The binder covers a patch of the Ig-like V-type domain of human cell adhesion molecule 2 where largely polar strands meet loops bearing exposed hydrophobic side chains. All structures and binding effects described here are computed, not measured.

Target sequence: PLTQNVTVVEGGTAILTCRVDQNDNTSLQWSNPAQQTLYFDDKKALRDNRIELVRASWHELSISVSDVSLSDEGQYTCSLFTMPVKTSKAYLT

Starting antibody Fv: VH: QVQLQQPGAELVKPGASVKLSCKASGYTHDNYFINWVKQRPGQGLEWIGNILDHPGYDNYNEKFKRKATLTVDTSSSTAYMQLSSLTSDDSAVYYCVRGNIWTNAWDYWGQGTLVTVSA VL: DIVMTQAAPSVSVTPGESVSISCRSSKSLLDDDGDNYNYWFLQRPGQSPQLLIYRASNRASGVPDRFSGSGSGTAFTLRISRVEAEDVGVYYCLQLLEMPLTFGAGTKLELK

Structure prediction before any mutation:
């Protein structure tokens, strides 16, 4: 999977995009710095209304985090559920 | 403290089915597979399959695909493995073990369930 | 299937000395992310297996620093320095690169 770091001002909105060139019928996931699942495919896991789905397909999982603060800073992980799980990290600053 | 609780033993008849439980406690279950491993007496370890607490996400060793069915009851934090059409070859100790999806660190194992298939 | 080969079915070591246990895979366990998907477990008599090393060289929590893992690609080694009585058991290597996940046949460590 491919991701990019994101820089956002406090109070703004960060978009985390994870792209995959090849996906043999498996799932994508975004998780936060605390290793909590935010989205598994199009299904929201963490109950945080600032976090919303932007796009979900076999080749992309994009989410947004609105009204960001310093507590949201850190390493977010996109996971492709192959065996083994493949990851790409995106830092939010 | 992390625990994976398994019953100690099951005695079953040939041709029957058995459903083995693995109750997980002491950790947030997000992003941990429950793996199932078979060990016959005097033989090594075989991976049967694993399951994640996300809907419908499981993986099987093809050798066991017609023998084992893995499920999870999220409300009770319990993973299950059903073994069908039991034969003497199925007599073994069956372990459940958690594995973090990123490191695959299989750091906590259940104590194992001894399944004995006897007429 | 990836075959994991532990060529030595057993090793004997004098307490306090060091020993190495080898494991080879039929396919490289080095993935595109730069990690080797090799793992080591100890099963003491009458107990469940215990994780010692994950991803070839990382010690699991609570495992003494006299245990170390090394290797890359198709060849991996578990080194145990200052062997103690509690180290007796069967050591298994495991690959988690491809399904089915596969174990080596085990190497039994015995004290002289």
């Amino acid at each position: 999977p491919l991701t990019q770091n994101v820089t956002v001002v406090e109070g703004g909105t960060a978009i985390l995009t994870c792209r995959v060139d090849q996906n043999d019928n498996t799932s994508l996931q975004w998780s936060n710095p605390a290793q909590q699942t935010l989205y598994f495919d199009d299904k929201k896991a963490l109950r945080d209304n600032r976090i919303e789905l932007v796009r979900a397909s076999w080749h992309e999982l994009s989410i947004s985090v609105s009204d960001v603060s310093l507590s949201d800073e850190g390493q977010y992980t996109c996971s492709l559920f192959t065996m083994p799980v493949k990851t790409s990290k995106a830092y939010l600053t | 403290q992390v625990q994976l609780q398994q019953p100690g033993a099951e005695l079953v008849k040939p041709g029957a089915s058995v459903k083995l439980s693995c109750k997980a406690s002491g950790y947030t279950h997000d992003n941990y597979f429950i793996n199932w491993v078979k060990q016959r007496p005097g033989q090594g370890l075989e991976w049967i399959g694993n399951i994640l607490d996300h809907p419908g996400y499981d993986n099987y060793n093809e050798k066991f695909k017609r023998k084992a069915t893995l499920t999870v009851d999220t409300s009770s934090s319990t993973a299950y493995m059903q073994l069908s059409s039991l034969t003497s070859d199925d007599s073994a100790v069956y372990y459940c073990v958690r594995g973090n999806i990123w490191t695959n660190a299989w750091d906590y194992w259940g104590q194992g369930t001894l399944v004995t298939v006897s007429a | 299937d990836i075959v994991m080969t532990q060529a030595a079915p057993s090793v004997s070591v004098t307490p306090g000395e060091s020993v190495s246990i080898s494991c080879r895979s039929s396919k490289s366990l080095l993935d595109d992310d730069g990690d080797n998907y090799n793992y080591w477990f100890l099963q003491r008599p009458g107990q469940s297996p215990q994780l010692l090393i994950y991803r070839a060289s990382n010690r699991a929590s609570g495992v003494p620093d006299r245990f170390s893992g090394s290797g890359s690609g198709t060849a991996f080694t578990l080194r145990i320095s200052r062997v103690e009585a509690e180290d007796v058991g069967v050591y298994y290597c495991l690959q988690l690169l491809e399904m089915p996940l596969t174990f080596g046949a085990g190497t039994k460590l015995e004290l002289k």

Numbering is sequential along each chain and follows no antibody scheme. At the start, the heavy-chain loops lie against target Phe40 and Phe81 and form hydrogen bonds with target Gln29, Gln35, Thr37 and Ser79. The light chain meets target Met83, Pro84 and Lys86. Each candidate is made from the running best, initially this Fv.

## Candidate 1

The heavy chain receives tryptophan in place of Tyr57, threonine in place of Trp102 and tyrosine in place of Asn104. Originally, Tyr57 rests on target Phe40 and Phe81, Trp102 contacts target Gln35 and Thr87 and hydrogen-bonds to Ser79, and Asn104 grazes target Pro84.

The variant is predicted to perform far worse than the running best. It cannot be placed reliably on the target, so contacts cannot identify the responsible mutation.

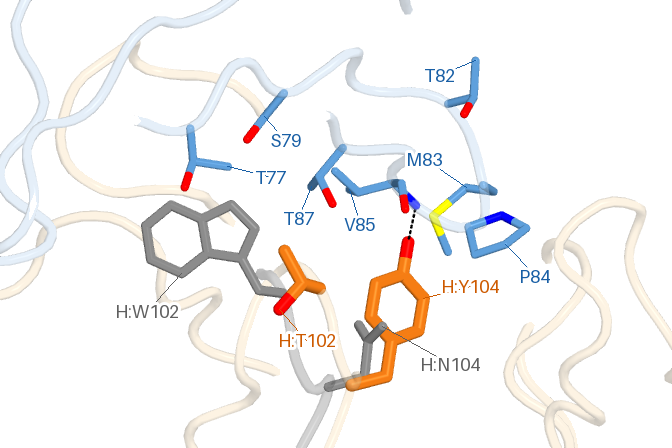
Threonine in place of heavy-chain Trp102 and tyrosine in place of Asn104 are shown near target Ser79, Pro84 and Thr87, with old side chains gray, new ones orange and target residues blue. Each close-up shows one of several predicted models, with close polar atoms joined by dashes; the text goes by what most predictions agree on, which may be fewer bonds.

## Candidate 2

The heavy chain carries alanine in place of Pro55, phenylalanine in place of Trp102 and leucine in place of Trp106. Only Trp102, in CDR-H3, has steady contacts beforehand, with target Gln35, Ser79 and Thr87.

The computed verdict is beneficial, and all three mutations are carried forward. Phe102 lies against target Ser31, Gln35 and Thr77, Ala55 reaches target Phe40, and Leu106 makes no steady contact. Other heavy-chain residues gain contacts with target Thr37, Met83 and Val85, while the light chain loses packing against target Pro84. The smaller ring may fit the strand surface well enough to offset the lost Ser79 hydrogen bond, although its contribution is not isolated.

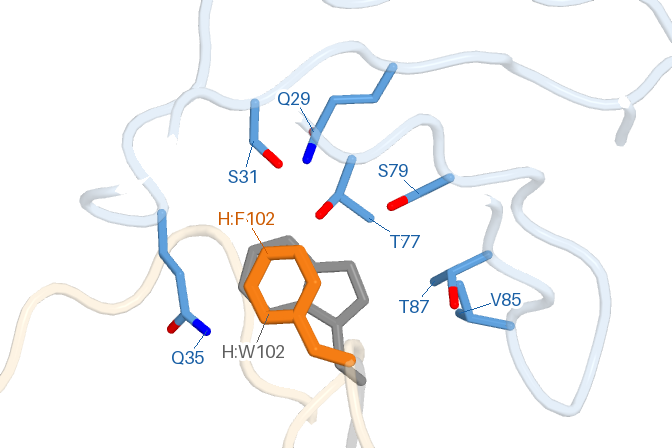
Phenylalanine in place of heavy-chain Trp102 is shown with target Ser31, Gln35, Thr77 and Ser79.

## Candidate 3

This candidate has valine in place of heavy-chain Ile101, which touches target Phe81 and Val85, and leucine in place of light-chain Met99, which touches target Met83.

Together, the mutations are predicted to disfavor binding. Both positions keep their partners, but neighboring contacts shift, and heavy-chain Tyr57 loses a hydrogen bond to the target Ser27 backbone. The cost may therefore be indirect.

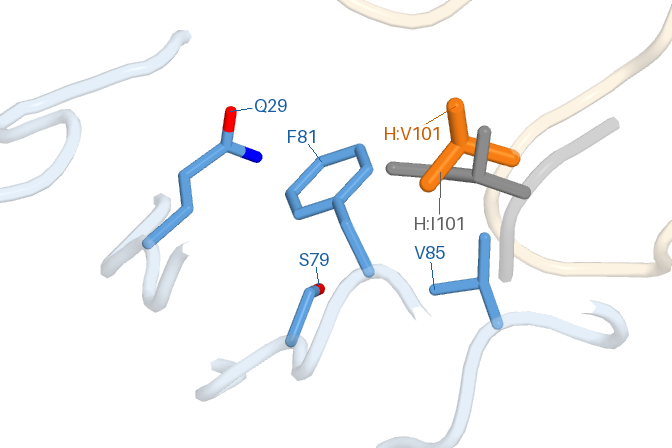
Valine in place of heavy-chain Ile101 is shown with target Phe81 and Val85.

## Candidate 4

The heavy chain takes threonine in place of Asp58, in CDR-H2, and leucine in place of Gly99, in CDR-H3. Neither original residue steadily contacts the target.

Next to the running best, the variant is predicted to bind better, and both mutations are kept. Leu99 reaches target Met83, whereas Thr58 makes no steady contact. Heavy-chain Asn31 also settles against target Phe40 and Phe81, giving up its bond to the Gln35 backbone. Leucine plausibly fills space beside the nonpolar methionine, though an indirect contribution from Thr58 remains possible.

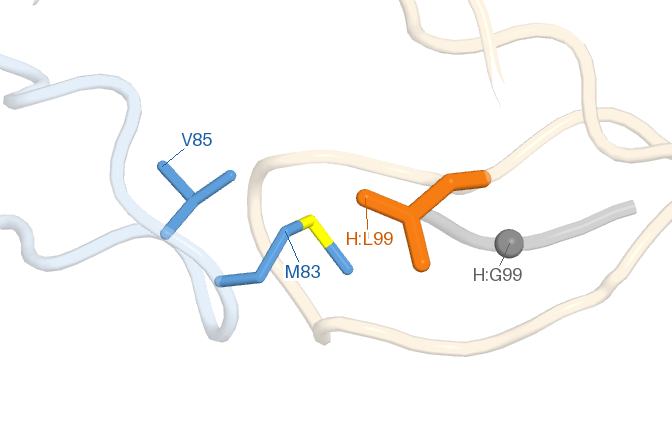
Leucine in place of heavy-chain Gly99 is shown with target Met83 and Val85.

## Candidate 5

Methionine in place of heavy-chain Ile34, which has no steady target contact, accompanies valine in place of heavy-chain Ile101, which lies against target Phe81 and Val85.

The predicted effect on binding is neutral, and the running best stands. Met34 stays off the target and Val101 keeps both partners, suggesting that the shorter branched side chain suffices here.

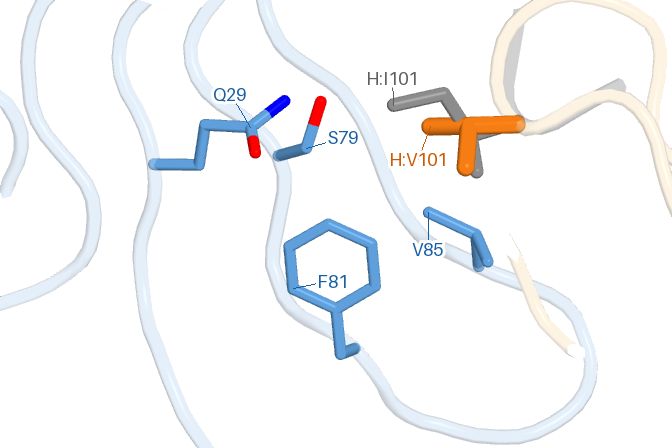
Valine in place of heavy-chain Ile101 appears beside target Phe81 and Val85.

## Candidate 6

The mutations are glutamine in place of heavy-chain Asn50, methionine in place of heavy-chain Ile101 and phenylalanine in place of light-chain Tyr37. In the running best, Asn50 brushes target Met83, Ile101 contacts target Phe81 and Val85, and Tyr37 rests on target Pro84.

Against the target, the modelled variant performs far worse. Each position retains its partners, and the loss of contact between heavy-chain Asn31 and target Phe81 does not readily explain so large a decline.

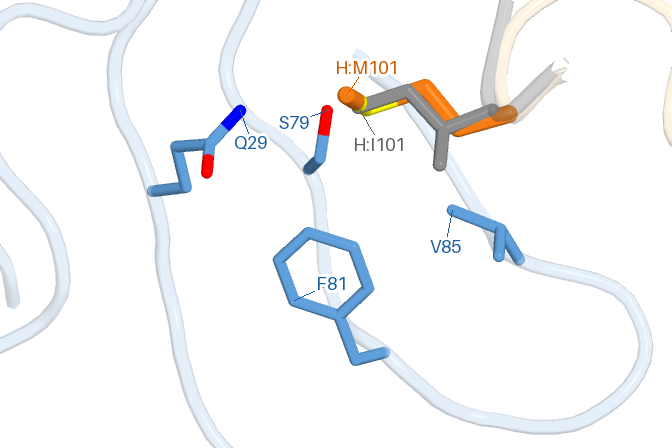
Methionine in place of heavy-chain Ile101 is shown with target Phe81 and Val85.

## Candidate 7

Asparagine in place of heavy-chain Thr28, which lacks a steady contact, is paired with leucine in place of light-chain Met99, which adjoins target Met83.

The pair is computed to be inconsequential and is not retained. Asn28 only skims target Gln36, and leucine appears to supply much the same nonpolar contact with Met83 as methionine does.

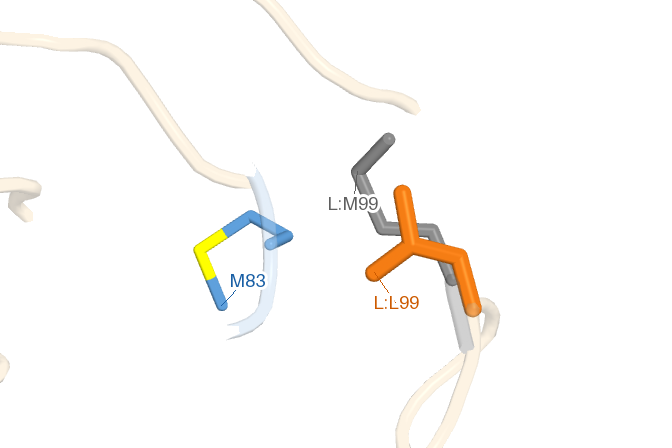
Leucine in place of light-chain Met99 is shown with target Met83.

## Candidate 8

The heavy chain receives arginine in place of Tyr57 and aspartate in place of Phe102. Tyr57 lightly touches target Asn25, Thr26 and Phe81, while Phe102 covers target Ser31, Gln35 and Thr77.

These mutations are expected to disfavor binding. Arg57 hydrogen-bonds to target Ser27 and the Asn25 backbone, and Asp102 forms a salt bridge with target Lys89, but heavy-chain Ile101 loses target Phe81. The new polar pairings probably fail to repay the lost packing and the cost of stripping water from charged groups.

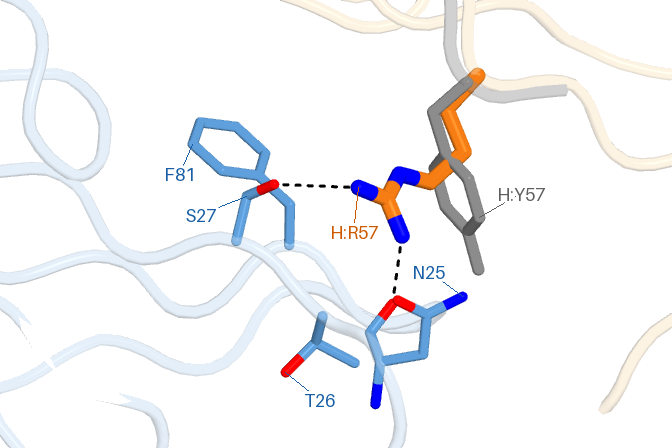
Arginine in place of heavy-chain Tyr57 is shown with target Asn25, Thr26, Ser27 and Phe81.

## Candidate 9

This candidate has aspartate in place of heavy-chain Leu52, leucine in place of heavy-chain Asn104 and aspartate in place of light-chain Leu97. Leu52 sits against target Phe40 and Phe81. Asn104 contacts target Pro84 and Val85 and hydrogen-bonds to the Val85 backbone, while Leu97 grazes target Met83 and Pro84.

The variant is predicted to bind far worse than the running best, and no dependable binding geometry emerges. Placing charges beside hydrophobic surfaces and removing a hydrogen-bonding amide are both plausible causes.

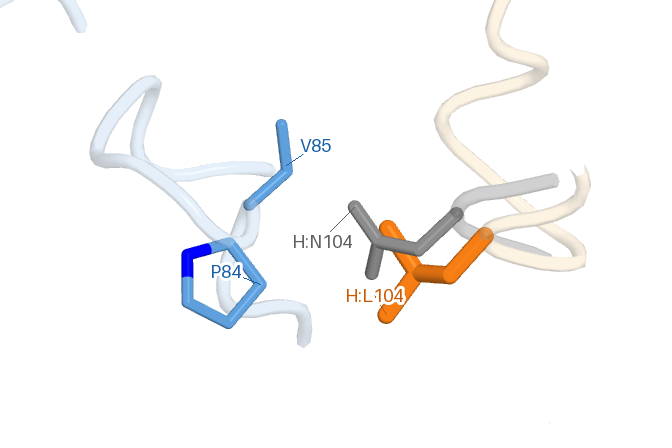
Leucine in place of heavy-chain Asn104 is shown with target Pro84 and Val85.

## Candidate 10

The heavy chain carries histidine in place of Phe33, threonine in place of Phe102 and leucine in place of Asn104. Phe33 spans target Phe81, Met83 and Val85; Phe102 covers target Ser31, Gln35 and Thr77; and Asn104 engages target Pro84 and Val85.

The computed verdict is strongly unfavorable, and the binder's placement is uncertain. Every candidate so far that replaces Asn104 behaves this way, hinting that the amide matters, but each also alters other interface residues.

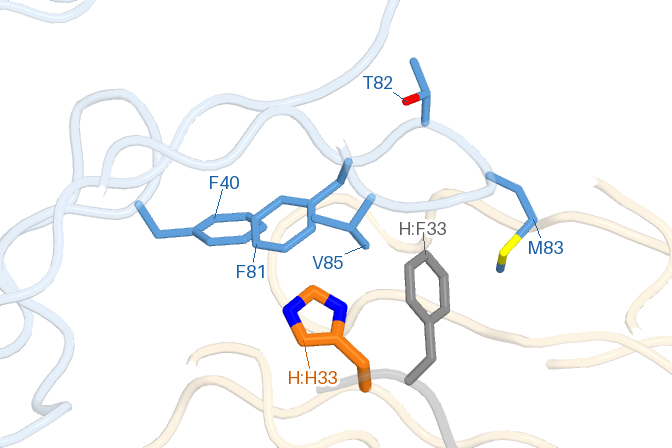
Histidine in place of heavy-chain Phe33 is shown with target Phe81, Met83 and Val85.

## Candidate 11

Leucine in place of heavy-chain Phe102 is combined with valine in place of light-chain Leu96. The former position contacts target Ser31, Gln35 and Thr77, and the latter target Met83 and Pro84.

The variant is predicted to perform worse than the running best. Leu102 shifts to target Thr87, and Val96 scarcely reaches Met83 and Pro84. Both smaller side chains seem to give up useful packing despite remaining hydrophobic.

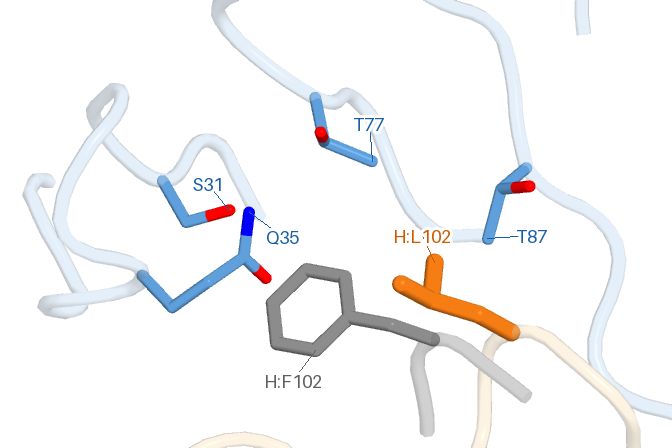
Leucine in place of heavy-chain Phe102 is shown with target Ser31, Gln35, Thr77 and Thr87.

## Candidate 12

The sole mutation is valine in place of heavy-chain Ile101, the CDR-H3 residue facing target Phe81 and Val85.

The change is computed to be inconsequential, and isoleucine stays. Valine preserves both contacts, and heavy-chain His29 gains a hydrogen bond to the target Ala45 backbone without evident benefit. The extra carbon of isoleucine appears dispensable in this background.

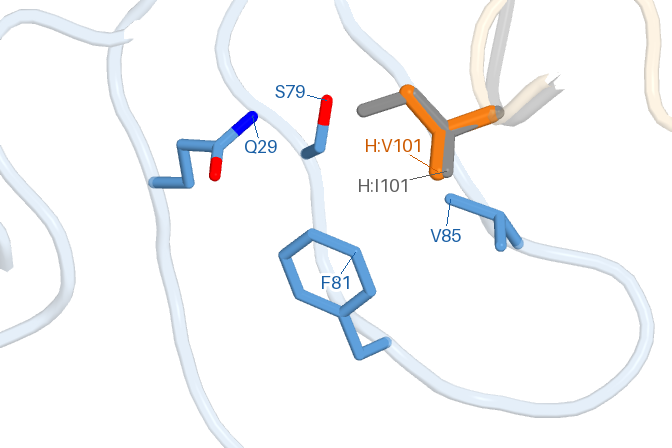
Valine in place of heavy-chain Ile101 is shown with target Gln29, Ser79, Phe81 and Val85.

## Candidate 13

The mutations are phenylalanine in place of heavy-chain His29, serine in place of light-chain Asp32 and leucine in place of light-chain Asn38. Only His29 steadily engages the target, hydrogen-bonding through its backbone to target Thr37.

The set has a neutral influence on predicted binding and is not kept. Phe29 loses the Thr37 bonds, Ser32 brushes target Lys86, and Leu38 makes no steady contact. New hydrogen bonds from heavy-chain Asn31 to target Gln35 and Thr37, and from heavy-chain His54 to target Gln29, may compensate, although Asn31 leaves target Phe40 and Phe81.

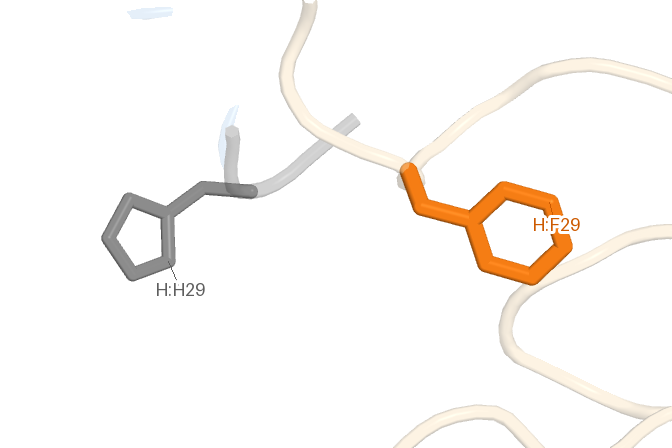
Phenylalanine in place of heavy-chain His29 is shown with the old binder superposed on the new pose and no target residue near enough to draw.

## Candidate 14

This candidate has methionine in place of light-chain Tyr37, a CDR-L1 residue resting on target Pro84.

Next to the running best, it is predicted to bind better, and the mutation is carried forward. Met37 still contacts Pro84. Heavy-chain Asp30 and Tyr57 gain hydrogen bonds to target Thr37 and Ser27, respectively, while heavy-chain His29 loses a bond to Thr37 and light-chain Asp31 loses its salt bridge with target Lys86. The flexible side chain may fit around the proline and let the Fv settle slightly differently.

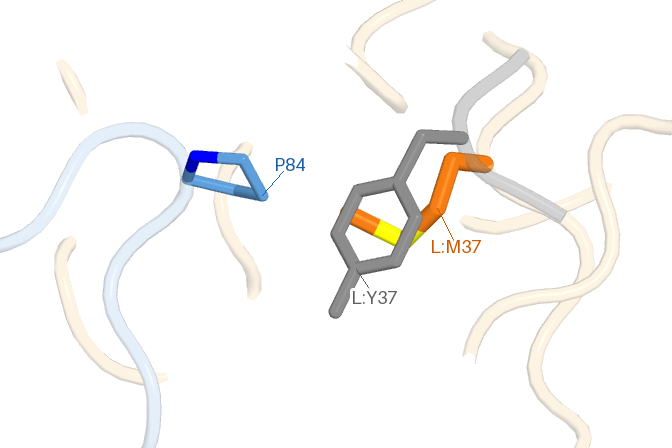
Methionine in place of light-chain Tyr37 is shown with target Pro84.

## Candidate 15

Methionine is introduced alone in place of heavy-chain Ile34, a CDR-H1 residue without steady target contact.

The modelled binding verdict is neutral, and isoleucine remains. Met34 likewise stays off the target, which probably explains the tolerance, although heavy-chain Asp30 loses its hydrogen bond to target Thr37.

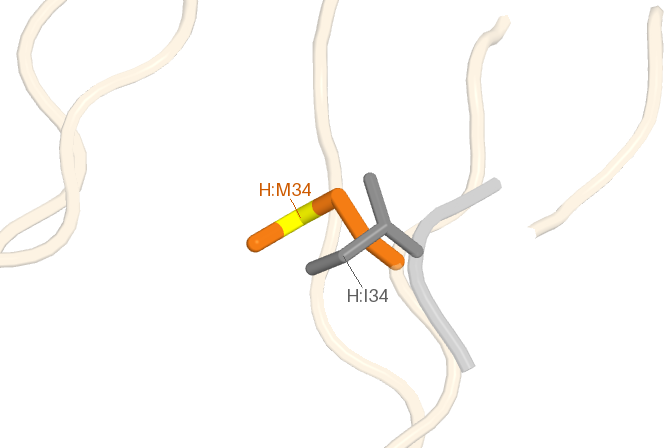
Methionine in place of heavy-chain Ile34 is shown with no target residue close enough to draw.

## Candidate 16

The heavy chain takes alanine in place of Phe33, whose ring extends from CDR-H1 across target Phe81, Met83 and Val85.

The variant is predicted to perform worse than the running best. Ala33 retains only Phe81, and heavy-chain Asn31 loses its packing against target Phe40 and Phe81. Heavy-chain Trp47 picks up target Met83, but apparently cannot substitute for a ring that bridges the hydrophobic loop.

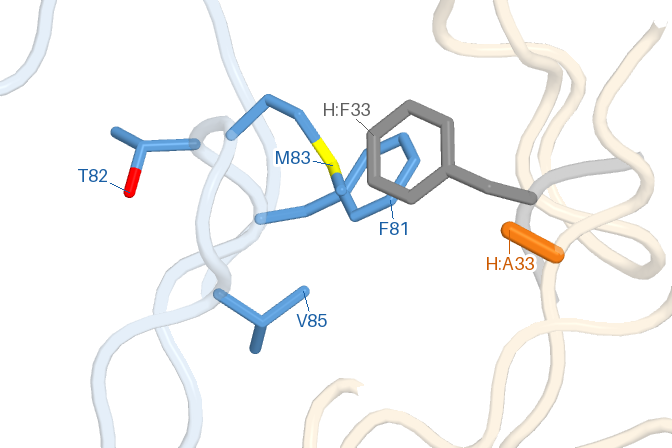
Alanine in place of heavy-chain Phe33 is shown with target Phe81, Met83 and Val85.

## Candidate 17

The sole mutation is leucine in place of light-chain Met99, which meets target Met83 from CDR-L3.

The computed effect is inconsequential, and methionine stays. Leucine keeps the contact, suggesting that either nonpolar side chain serves. Both mutations of candidate 3 are thus tolerated singly in later designs, so their earlier cost may reflect the combination or the background.

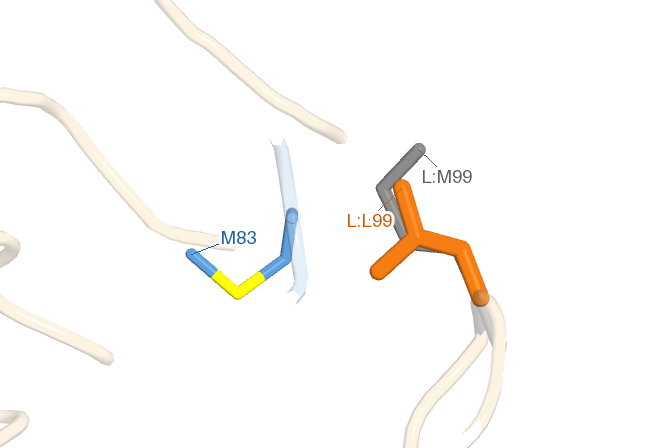
Leucine in place of light-chain Met99 appears beside target Met83.

## The resulting design

The overall best is candidate 14, which is predicted to bind far better than the starting Fv and has a confidently modelled interface. Its heavy chain carries alanine in place of Pro55, threonine in place of Asp58, leucine in place of Gly99, phenylalanine in place of Trp102 and leucine in place of Trp106. Its light chain carries methionine in place of Tyr37.

Final sequence: VH: QVQLQQPGAELVKPGASVKLSCKASGYTHDNYFINWVKQRPGQGLEWIGNILDHAGYTNYNEKFKRKATLTVDTSSSTAYMQLSSLTSDDSAVYYCVRLNIFTNALDYWGQGTLVTVSA VL: DIVMTQAAPSVSVTPGESVSISCRSSKSLLDDDGDNMNYWFLQRPGQSPQLLIYRASNRASGVPDRFSGSGSGTAFTLRISRVEAEDVGVYYCLQLLEMPLTFGAGTKLELK

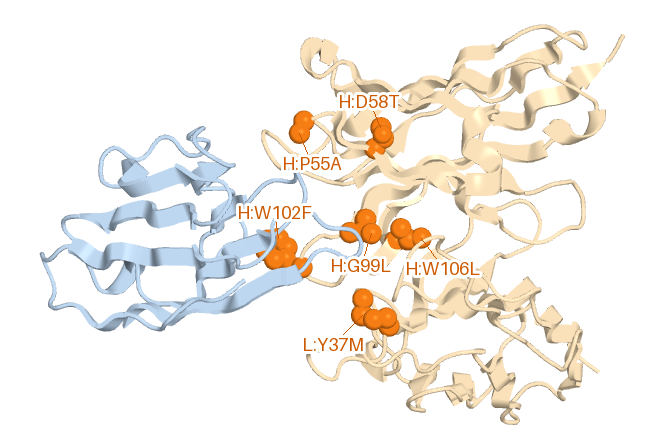
The final complex is shown with the target pale blue, the binder pale orange and side chains that differ from the start as orange spheres.

## What the target asks of a binder

The predictions favor nonpolar coverage of target Phe40 and the loop from Phe81 to Val85. In the heavy chain, this comes from an aromatic ring at position 33, leucines at 52 and 99, alanine at 55, and isoleucine or valine at 101. In the light chain, Met37 and Leu96 meet target Pro84, and methionine or leucine at 99 meets target Met83. Single mutations support the preferences for heavy-chain Phe33 and light-chain Met37; the other preferences rest on contacts and combined mutations.

Over target Ser31, Gln35 and Thr77, the favored designs place phenylalanine at heavy-chain position 102. They also keep hydrogen-bonding side chains at heavy-chain Asn31, Tyr57 and Asn104, facing target Gln29, Ser27 and the Val85 backbone, respectively.

The predictions argue against shrinking heavy-chain Phe33 and, less directly, against shrinking heavy-chain Phe102 or light-chain Leu96, replacing heavy-chain Asn104, or trading hydrophobic packing for charge, even where a new salt bridge forms.